Side-chain recognition of a CENP-V/GFA domain by an antibody Fv

The starting design is an antibody Fv for which the model finds no settled position on its target, a CENP-V/GFA domain-containing protein from Gammaproteobacteria. Every structure and every effect on binding described here is computed rather than measured.

Target sequence: MVKVVASCQCGQLKFEAESEPVLELICHCPDCQDALQADFANIAFFKLGESLVKGELAEKIYLAESGNETCRQYCVHCETVMFDRSEGFPNLLGVMVSQLYPPFESRAMCHVFVRDKKAGVEIPEGMKQYETGIS

Starting design: VH: EVQLVESGGGLVQPGRSLRLSCAASGFTLGNYFMHWVRQAPGKGLEWVSGISAVRDRTDYADSVKGRFTISRDNAKNSLYLQMNSLRAEDTALYYCAKNILFLIVAGSESSYWGQGTLVTVSS VL: DIQMTQSPSSLSASVGDRVTITCRASQSIYKNLNWFQHKPGKAPKLLIYGASKLQSGVPSRFSGSGSGTDFTLTISSLQPEDFATYYCQQPHSLTRATFGQGTKLEIK

Predicted structure:
Amino acid sequence: MVKVVASCQCGQLKFEAESEPVLELICHCPDCQDALQADFANIAFFKLGESLVKGELAEKIYLAESGNETCRQYCVHCETVMFDRSEGFPNLLGVMVSQLYPPFESRAMCHVFVRDKKAGVEIPEGMKQYETGIS
Amino acid sequence: EVQLVESGGGLVQPGRSLRLSCAASGFTLGNYFMHWVRQAPGKGLEWVSGISAVRDRTDYADSVKGRFTISRDNAKNSLYLQMNSLRAEDTALYYCAKNILFLIVAGSESSYWGQGTLVTVSS
Amino acid sequence: DIQMTQSPSSLSASVGDRVTITCRASQSIYKNLNWFQHKPGKAPKLLIYGASKLQSGVPSRFSGSGSGTDFTLTISSLQPEDFATYYCQQPHSLTRATFGQGTKLEIK
């Protein structure tokens, strides 16, 4: 039984799961770049029914590049981006890997929206890449 | 029990200043985004100003920018609105509000508003 | 800034009527729109968030729809307690928002 833990920068918004993620990917889309102020987002998806979220959060709703409605959730206190809820994965909770605590080992399974990859960002040889969403 | 109690309103001449206060109880004000919203007589709600929880980032409606200053004192669990160079169009009922600008999700508290304090700016 | 325009400015209706109020944003906000109810002497109350999601404790006769720039609040069968002013609100950020000018719903 693996206990996975994450929190926002200020600690009031927390995540716990008793399971491993079922999917982990790196998204290069502009929405992820803008939201995280970063070159990409590394997102691990956990079963929602096996996840516990505590704390107060705010969300914004957007139509993701995949065509799926997505709710991006962040701490109402410190504005740390924590979660994505997507209609494409209605039973999963996407958790920003940057907020997951050790000893969690990140093992991204693919890169998506690589058409929007920033110059200078390298993708490891042999890694699955998709110009847009997984298909 | 969460409460927000506004005070400091009153009758004031144009060009003068007022300081509004909002005393919070039942929660730690410094942990939340706080706002002032006003309603002029016979008019709708107008968002006036907001302040973030952690970094005290502030923002203002264009109609009050440069004249009003939002602040808080975490030791007194209180929010303030300093209103300078008051104009007749600033006449309104001023509400203090907690967490009014986000989409509510499971586990989040409801937004809370005070009952308001009346500011009348007239000669 | 994004401007929010409500229509109509006021509306007279009878108990039991179906009421529709619209809100238009000056540019696309997707579904990032809330609806508030405000009664004289009371604090404003959140009814609908995310354009269509019903806030806890709000009667199911209230519903919201729309995306992009055009949004609608519907009351399916008006009750005496529903006579109020209704506002759409666009949250720009956690520190900044815009309200529509309001729609006053009066008893006929």
């Amino acid at each position: 039984m693996v206990k996975v833990v994450a929190s926002c920068q200020c600690g009031q918004l927390k995540f716990e799961a008793e399971s491993e993620p079922v999917l982990e990917l790196i998204c290069h889309c502009p929405d992820c770049q803008d939201a995280l102020q970063a070159d990409f987002a590394n997102i691990a998806f956990f079963k929602l029914g096996e996840s516990l979220v505590k704390g107060e959060l705010a969300e914004k709703i957007y139509l993701a590049e995949s065509g799926n409605e997505t709710c991006r959730q962040y701490c109402v206190h410190c504005e740390t981006v924590m979660f994505d809820r997507s209609e494409g994965f209605p039973n999963l909770l996407g958790v920003m890997v940057s907020q997951l605590y050790p000893p969690f080992e990140s093992r991204a399974m693919c890169h998506v929206f690589v058409r929007d990859k920033k110059a200078g960002v390298e993708i490891p040889e042999g890694m699955k890449q998709y110009e847009t969403g997984i298909s | 029990e969460v409460q927000l109690v506004e005070s400091g309103g009153g009758l004031v001449q144009p060009g003068r200043s007022l300081r509004l206060s909002c005393a919070a109880s039942g929660f730690t004000l410094g942990n939340y985004f706080m706002h002032w919203v006003r309603q002029a007589p016979g008019k709708g709600l107008e968002w006036v100003s907001g302040i973030s929880a952690v970094r005290d980032r502030t923002d203002y409606a264009d109609s009050v920018k440069g004249r009003f200053t939002i602040s808080r004192d975490n030791a007194k669990n209180s929010l303030y609105l300093q209103m300078n160079s008051l104009r007749a169009e600033d006449t309104a009922l001023y509400y203090c509000a907690k967490n009014i600008l986000f989409l509510i999700v499971a586990g989040s508290e409801s937004s809370y508003w005070g009952q308001g304090t009346l500011v009348t700016v007239s000669s | 800034d994004i401007q929010m325009t409500q229509s109509p400015s006021s509306l007279s209706a009878s108990v039991g009527d179906r009421v529709t109020i619209t809100c238009r944003a000056s540019q696309s906000i997707y579904k990032n729109l809330n609806w508030f109810q405000h009664k004289p002497g009371k604090a404003p109350k959140l009814l609908i968030y995310g354009a269509s999601k019903l806030q806890s404790g709000v009667p199911s006769r209230f519903s919201g729809s729309g995306s992009g720039t055009d949004f609608t609040l519907t009351i399916s069968s008006l009750q005496p307690e529903d006579f109020a002013t209704y506002y759409c609100q666009q949250p720009h950020s956690l520190t900044r928002a815009t309200f529509g000018q309001g729609t006053k719903l009066e008893i006929k």

Residues are numbered sequentially along each chain, with binder positions marked VH or VL. Each variant is compared with the parent sequence, the best design up to that point.

The first variant substitutes F to E at VH position 33 and V to F at VH position 105, neither of which has reliable contacts. With these in place, the target is predicted to be engaged worse than by the parent sequence. The Fv remains unplaced, so contacts offer no explanation.

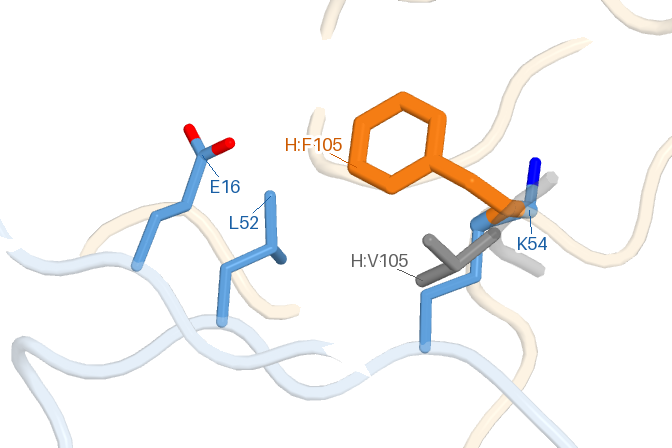
V to F at VH position 105 near target E16, L52 and K54, with the binders superposed and the old side chain gray, the new one orange and target residues blue. Only one of the repeated predictions is pictured each time, with dashes for its possible hydrogen bonds; the text follows the consensus of the predictions, so the two can differ.

The next variant pairs S to N at VH position 52 with N to K at VL position 32, again without known partners. On this prediction, the pair would make binding weaker. The pose is still uncertain, and both are discarded.

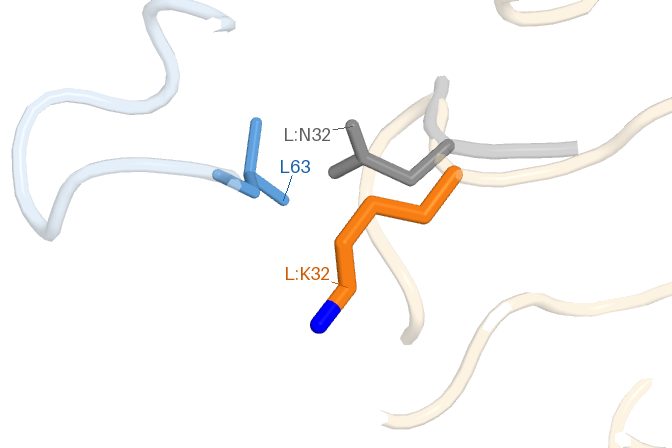
N to K at VL position 32 near target L63, with the binders superposed.

G to L at VH position 107 comes with Y to M at VL position 30, both at sites without assignable contacts. With these applied, predicted binding is reduced. No dependable pose emerges to show why.

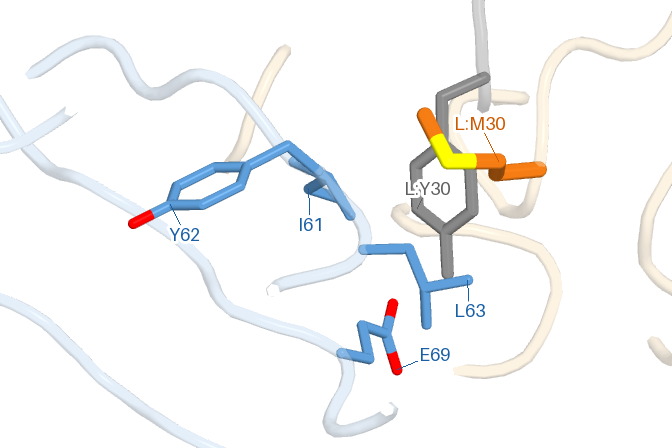
Y to M at VL position 30, with target I61, Y62, L63 and E69.

V to G at VH position 105 removes a CDR-H3 side chain whose surroundings are uncertain. In this binder, the substitution reduces predicted binding. The Fv is still unplaced, though glycine may make the loop too flexible.

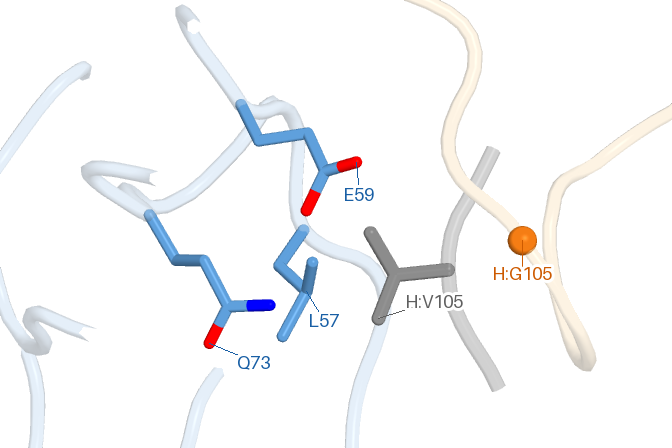
V to G at VH position 105, with target L57, E59 and Q73.

A to N at VH position 106 changes the neighboring residue, also without defined contacts. With it in place, the target is predicted to be engaged better, and the variant becomes the parent sequence. The Fv now settles, with N106 grazing target V53, K54 and G55. An amide can hydrogen-bond to exposed backbone, which may help, although such light contact hardly explains the gain.

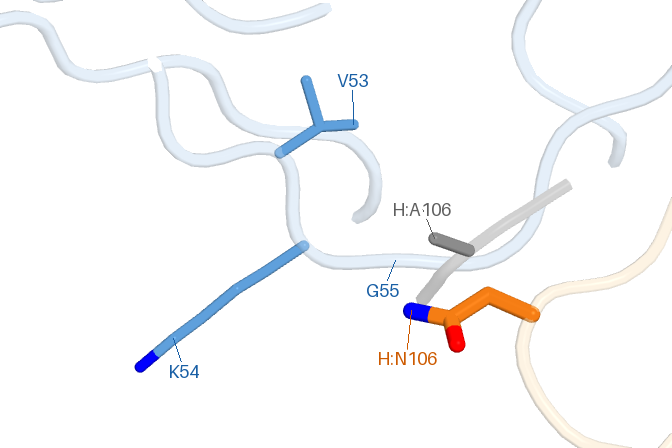
A to N at VH position 106 near target V53, K54 and G55, with the binders superposed.

N to D at VH position 31 alters a CDR-H1 residue with a backbone hydrogen bond to target H77. On this prediction, binding would be about the same, and the parent sequence stays. The bond persists, probably because it depends little on the side chain, while VH L103 loses its packing against target E59.

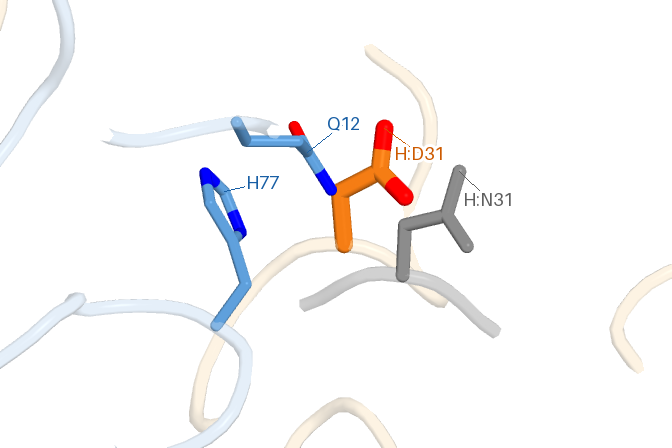
N to D at VH position 31, with target Q12 and H77.

S to D at VH position 110, which has no stable contact, accompanies K to E at VL position 53, where the lysine forms a salt bridge with target E59. With both applied, predicted binding is reduced, and the pose becomes uncertain. Repulsion between the new glutamate and E59 is a likely cause, though the aspartate may contribute.

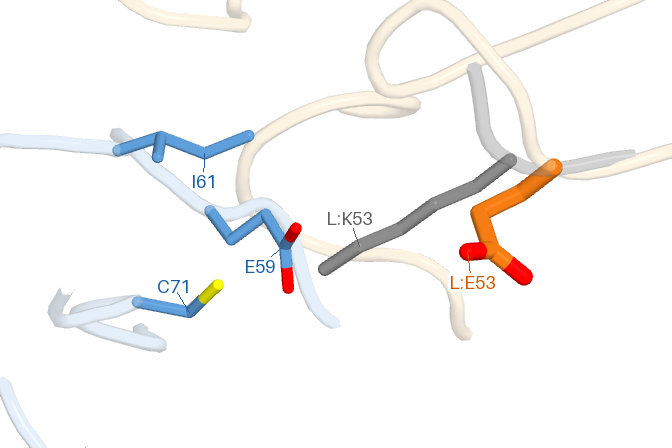
K to E at VL position 53 near target E59, I61 and C71, with the binders superposed.

H to D at VL position 92 replaces a CDR-L3 residue that only brushes target K60. In this binder, the substitution leaves predicted binding essentially unaltered and is not kept. The aspartate finds no lasting partner despite the nearby lysine, suggesting a peripheral site. Elsewhere, VH I104 gains packing against target E56.

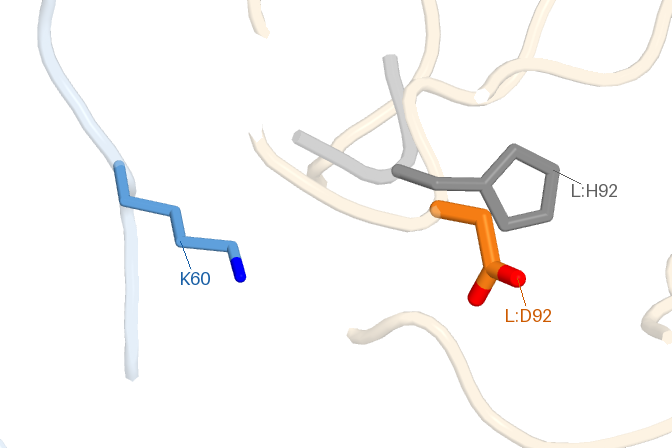
H to D at VL position 92, with target K60.

A to G at VH position 53 trims a residue resting against target H77, while K to R at VL position 53 changes the partner of target E59. With these in place, the target is predicted to be engaged better, and both enter the parent sequence. The arginine preserves the salt bridge, and the glycine only skims H77. VH Y32 gains packing against target E56 and VH R55 against target C78, while VL K31 loses it against target I61. Arginine's broad charged group may suit the carboxylate, or glycine may let CDR-H2 reseat; the effects cannot be separated.

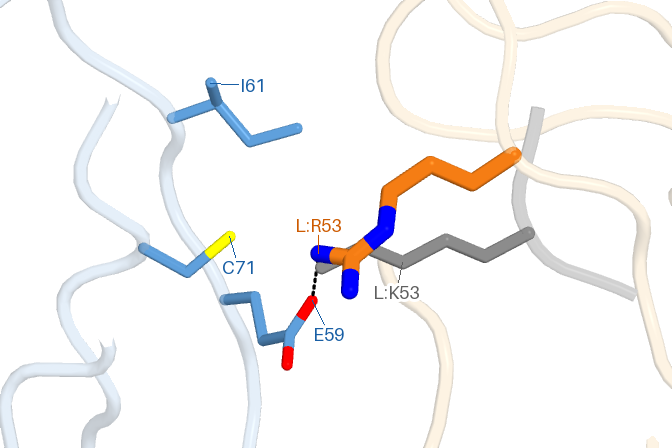
K to R at VL position 53, with target E59, I61 and C71.

N to E at VH position 31, which lies against target H77, is combined with S to P at VH position 108, which has no regular partner. On this prediction, binding would be little different, so neither is kept. The glutamate still meets H77, and the proline grazes target E56. VH S52 gains a hydrogen bond to target E79 and VL R53 packs against target I61, but VL L94 leaves E79, so the shifts may offset one another.

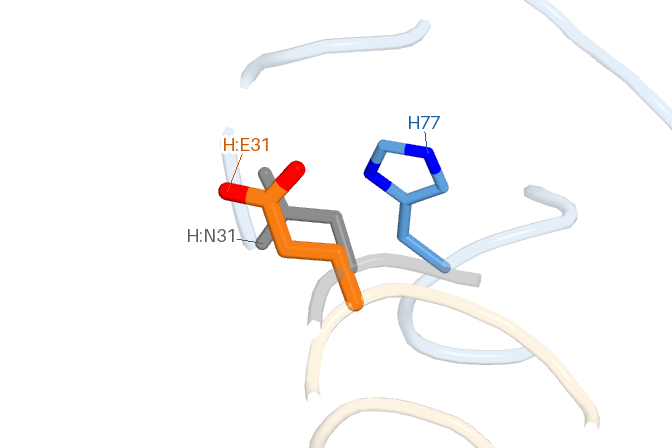
N to E at VH position 31, with target H77.

The next variant has V to I at VH position 54 and L to V at VH position 103. V54 shares a main-chain hydrogen bond with target H77 and packs against target C78; L103 lightly touches target L57 and A58. With both applied, binding is presumably enhanced, and they join the parent sequence. The isoleucine retains both interactions and adds packing against H77, while V103 also brushes target E59. The extra carbon at 54 plausibly fills space, though either substitution could be responsible.

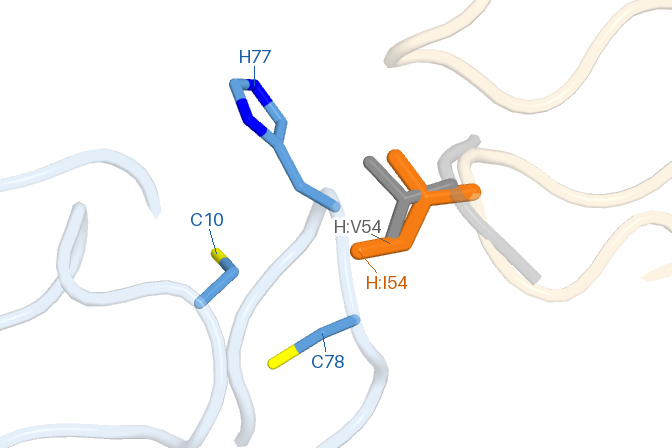
V to I at VH position 54, with target C10, H77 and C78.

R to Y at VH position 55 is paired with Y to I at VL position 30. R55 hydrogen-bonds to the backbone of target C78 and lies against target E79; Y30 covers target I61, Y62, L63 and E69, hydrogen-bonding to the last. In this binder, the pair reduces predicted binding. Y55 bonds to target Q9 and packs against C78, while I30 keeps the hydrophobic contacts but loses E69, and VH I54 loses packing against target H77. New contacts from VL K31, N32 and H92 evidently do not compensate. Removing a charge and a hydroxyl beside two target glutamates is a likely cost.

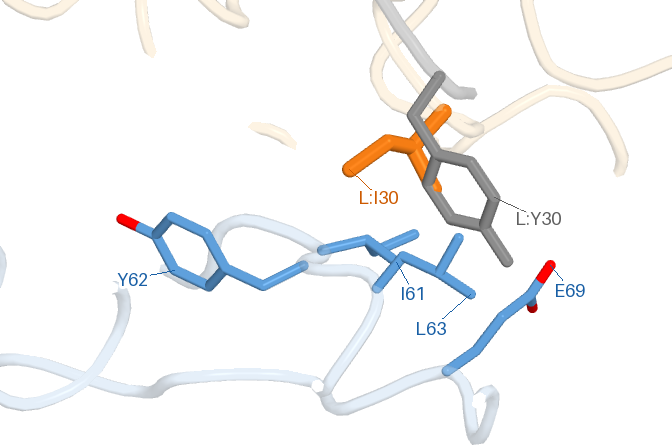
Y to I at VL position 30, with target I61, Y62, L63 and E69.

D to G at VH position 56 and T to L at VL position 95 replace residues without persistent target contacts. With these in place, the target is predicted to be engaged better, and both are carried forward. Neither new residue makes steady contact, and VL L94 loses packing against target E79, so contacts do not explain the gain. Altered loop shape or less negative charge near E79 might.

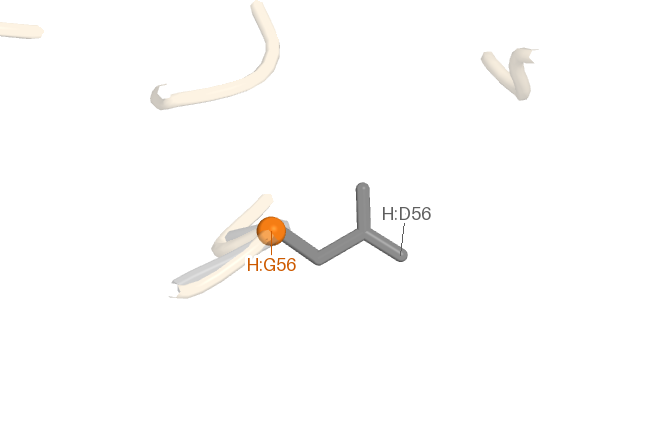
D to G at VH position 56, with no target residue close enough to draw.

Y to Q at VH position 32 comes with G to T at VH position 53. Y32 hydrogen-bonds to target E56 and packs against E56, V76 and H77, while G53 skims H77. On this prediction, the pair would make binding far weaker, and the Fv loses its defined pose. Glutamine lacks the ring's broad surface and threonine may crowd H77; either could be the cause.

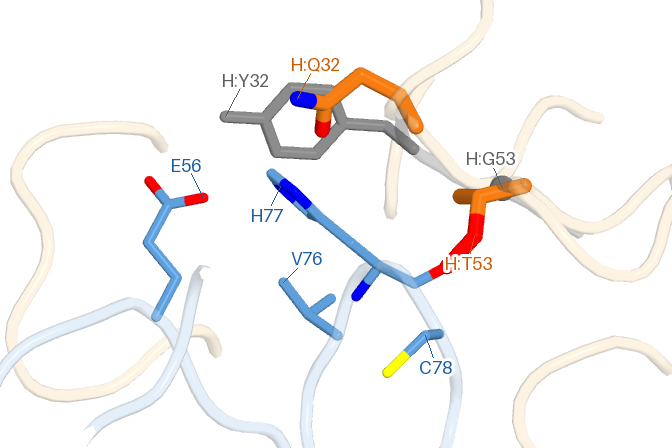
Y to Q at VH position 32 and G to T at VH position 53, with target E56, V76, H77 and C78.

The best design carries G53, I54, G56, V103 and N106 in VH, and R53 and L95 in VL. Its modelled interface is confident, and its predicted binding far exceeds that of the start.

Final design: VH: EVQLVESGGGLVQPGRSLRLSCAASGFTLGNYFMHWVRQAPGKGLEWVSGISGIRGRTDYADSVKGRFTISRDNAKNSLYLQMNSLRAEDTALYYCAKNILFVIVNGSESSYWGQGTLVTVSS VL: DIQMTQSPSSLSASVGDRVTITCRASQSIYKNLNWFQHKPGKAPKLLIYGASRLQSGVPSRFSGSGSGTDFTLTISSLQPEDFATYYCQQPHSLLRATFGQGTKLEIK

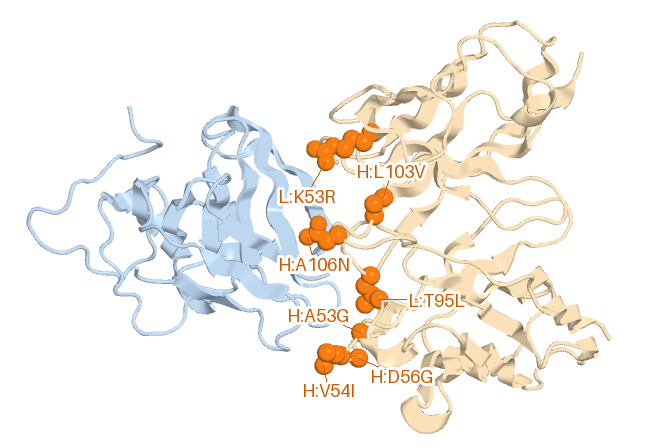
The whole final complex, with the target pale blue, the binder pale orange and side chains that differ from the start as orange spheres.

The predictions favor a binder that covers the target's strand from L57 to L63 and the loop around H77, answering their acidic neighbors with positive charges and hydrogen-bond donors. VL R53 pairs with target E59, VL K31 and Y30 with E69, and VH R57 and S52 with E79. Tyrosines at VH 32 and VL 30 combine broad packing with a hydrogen bond to glutamate. Hydrophobic VH F102 and I104 cover target V76, while VH I54 and V105 add main-chain bonds to target H77 and L57. Asparagine at VH 106, the only substitution shown to help alone, bonds to the backbone of target G55.

VH 31 and VL 92 tolerate acidic residues. The predictions disfavor glycine at VH 105 and, on evidence from paired substitutions only, an acid at VL 53, a branched side chain at VH 53, and loss of VH R55 or either tyrosine.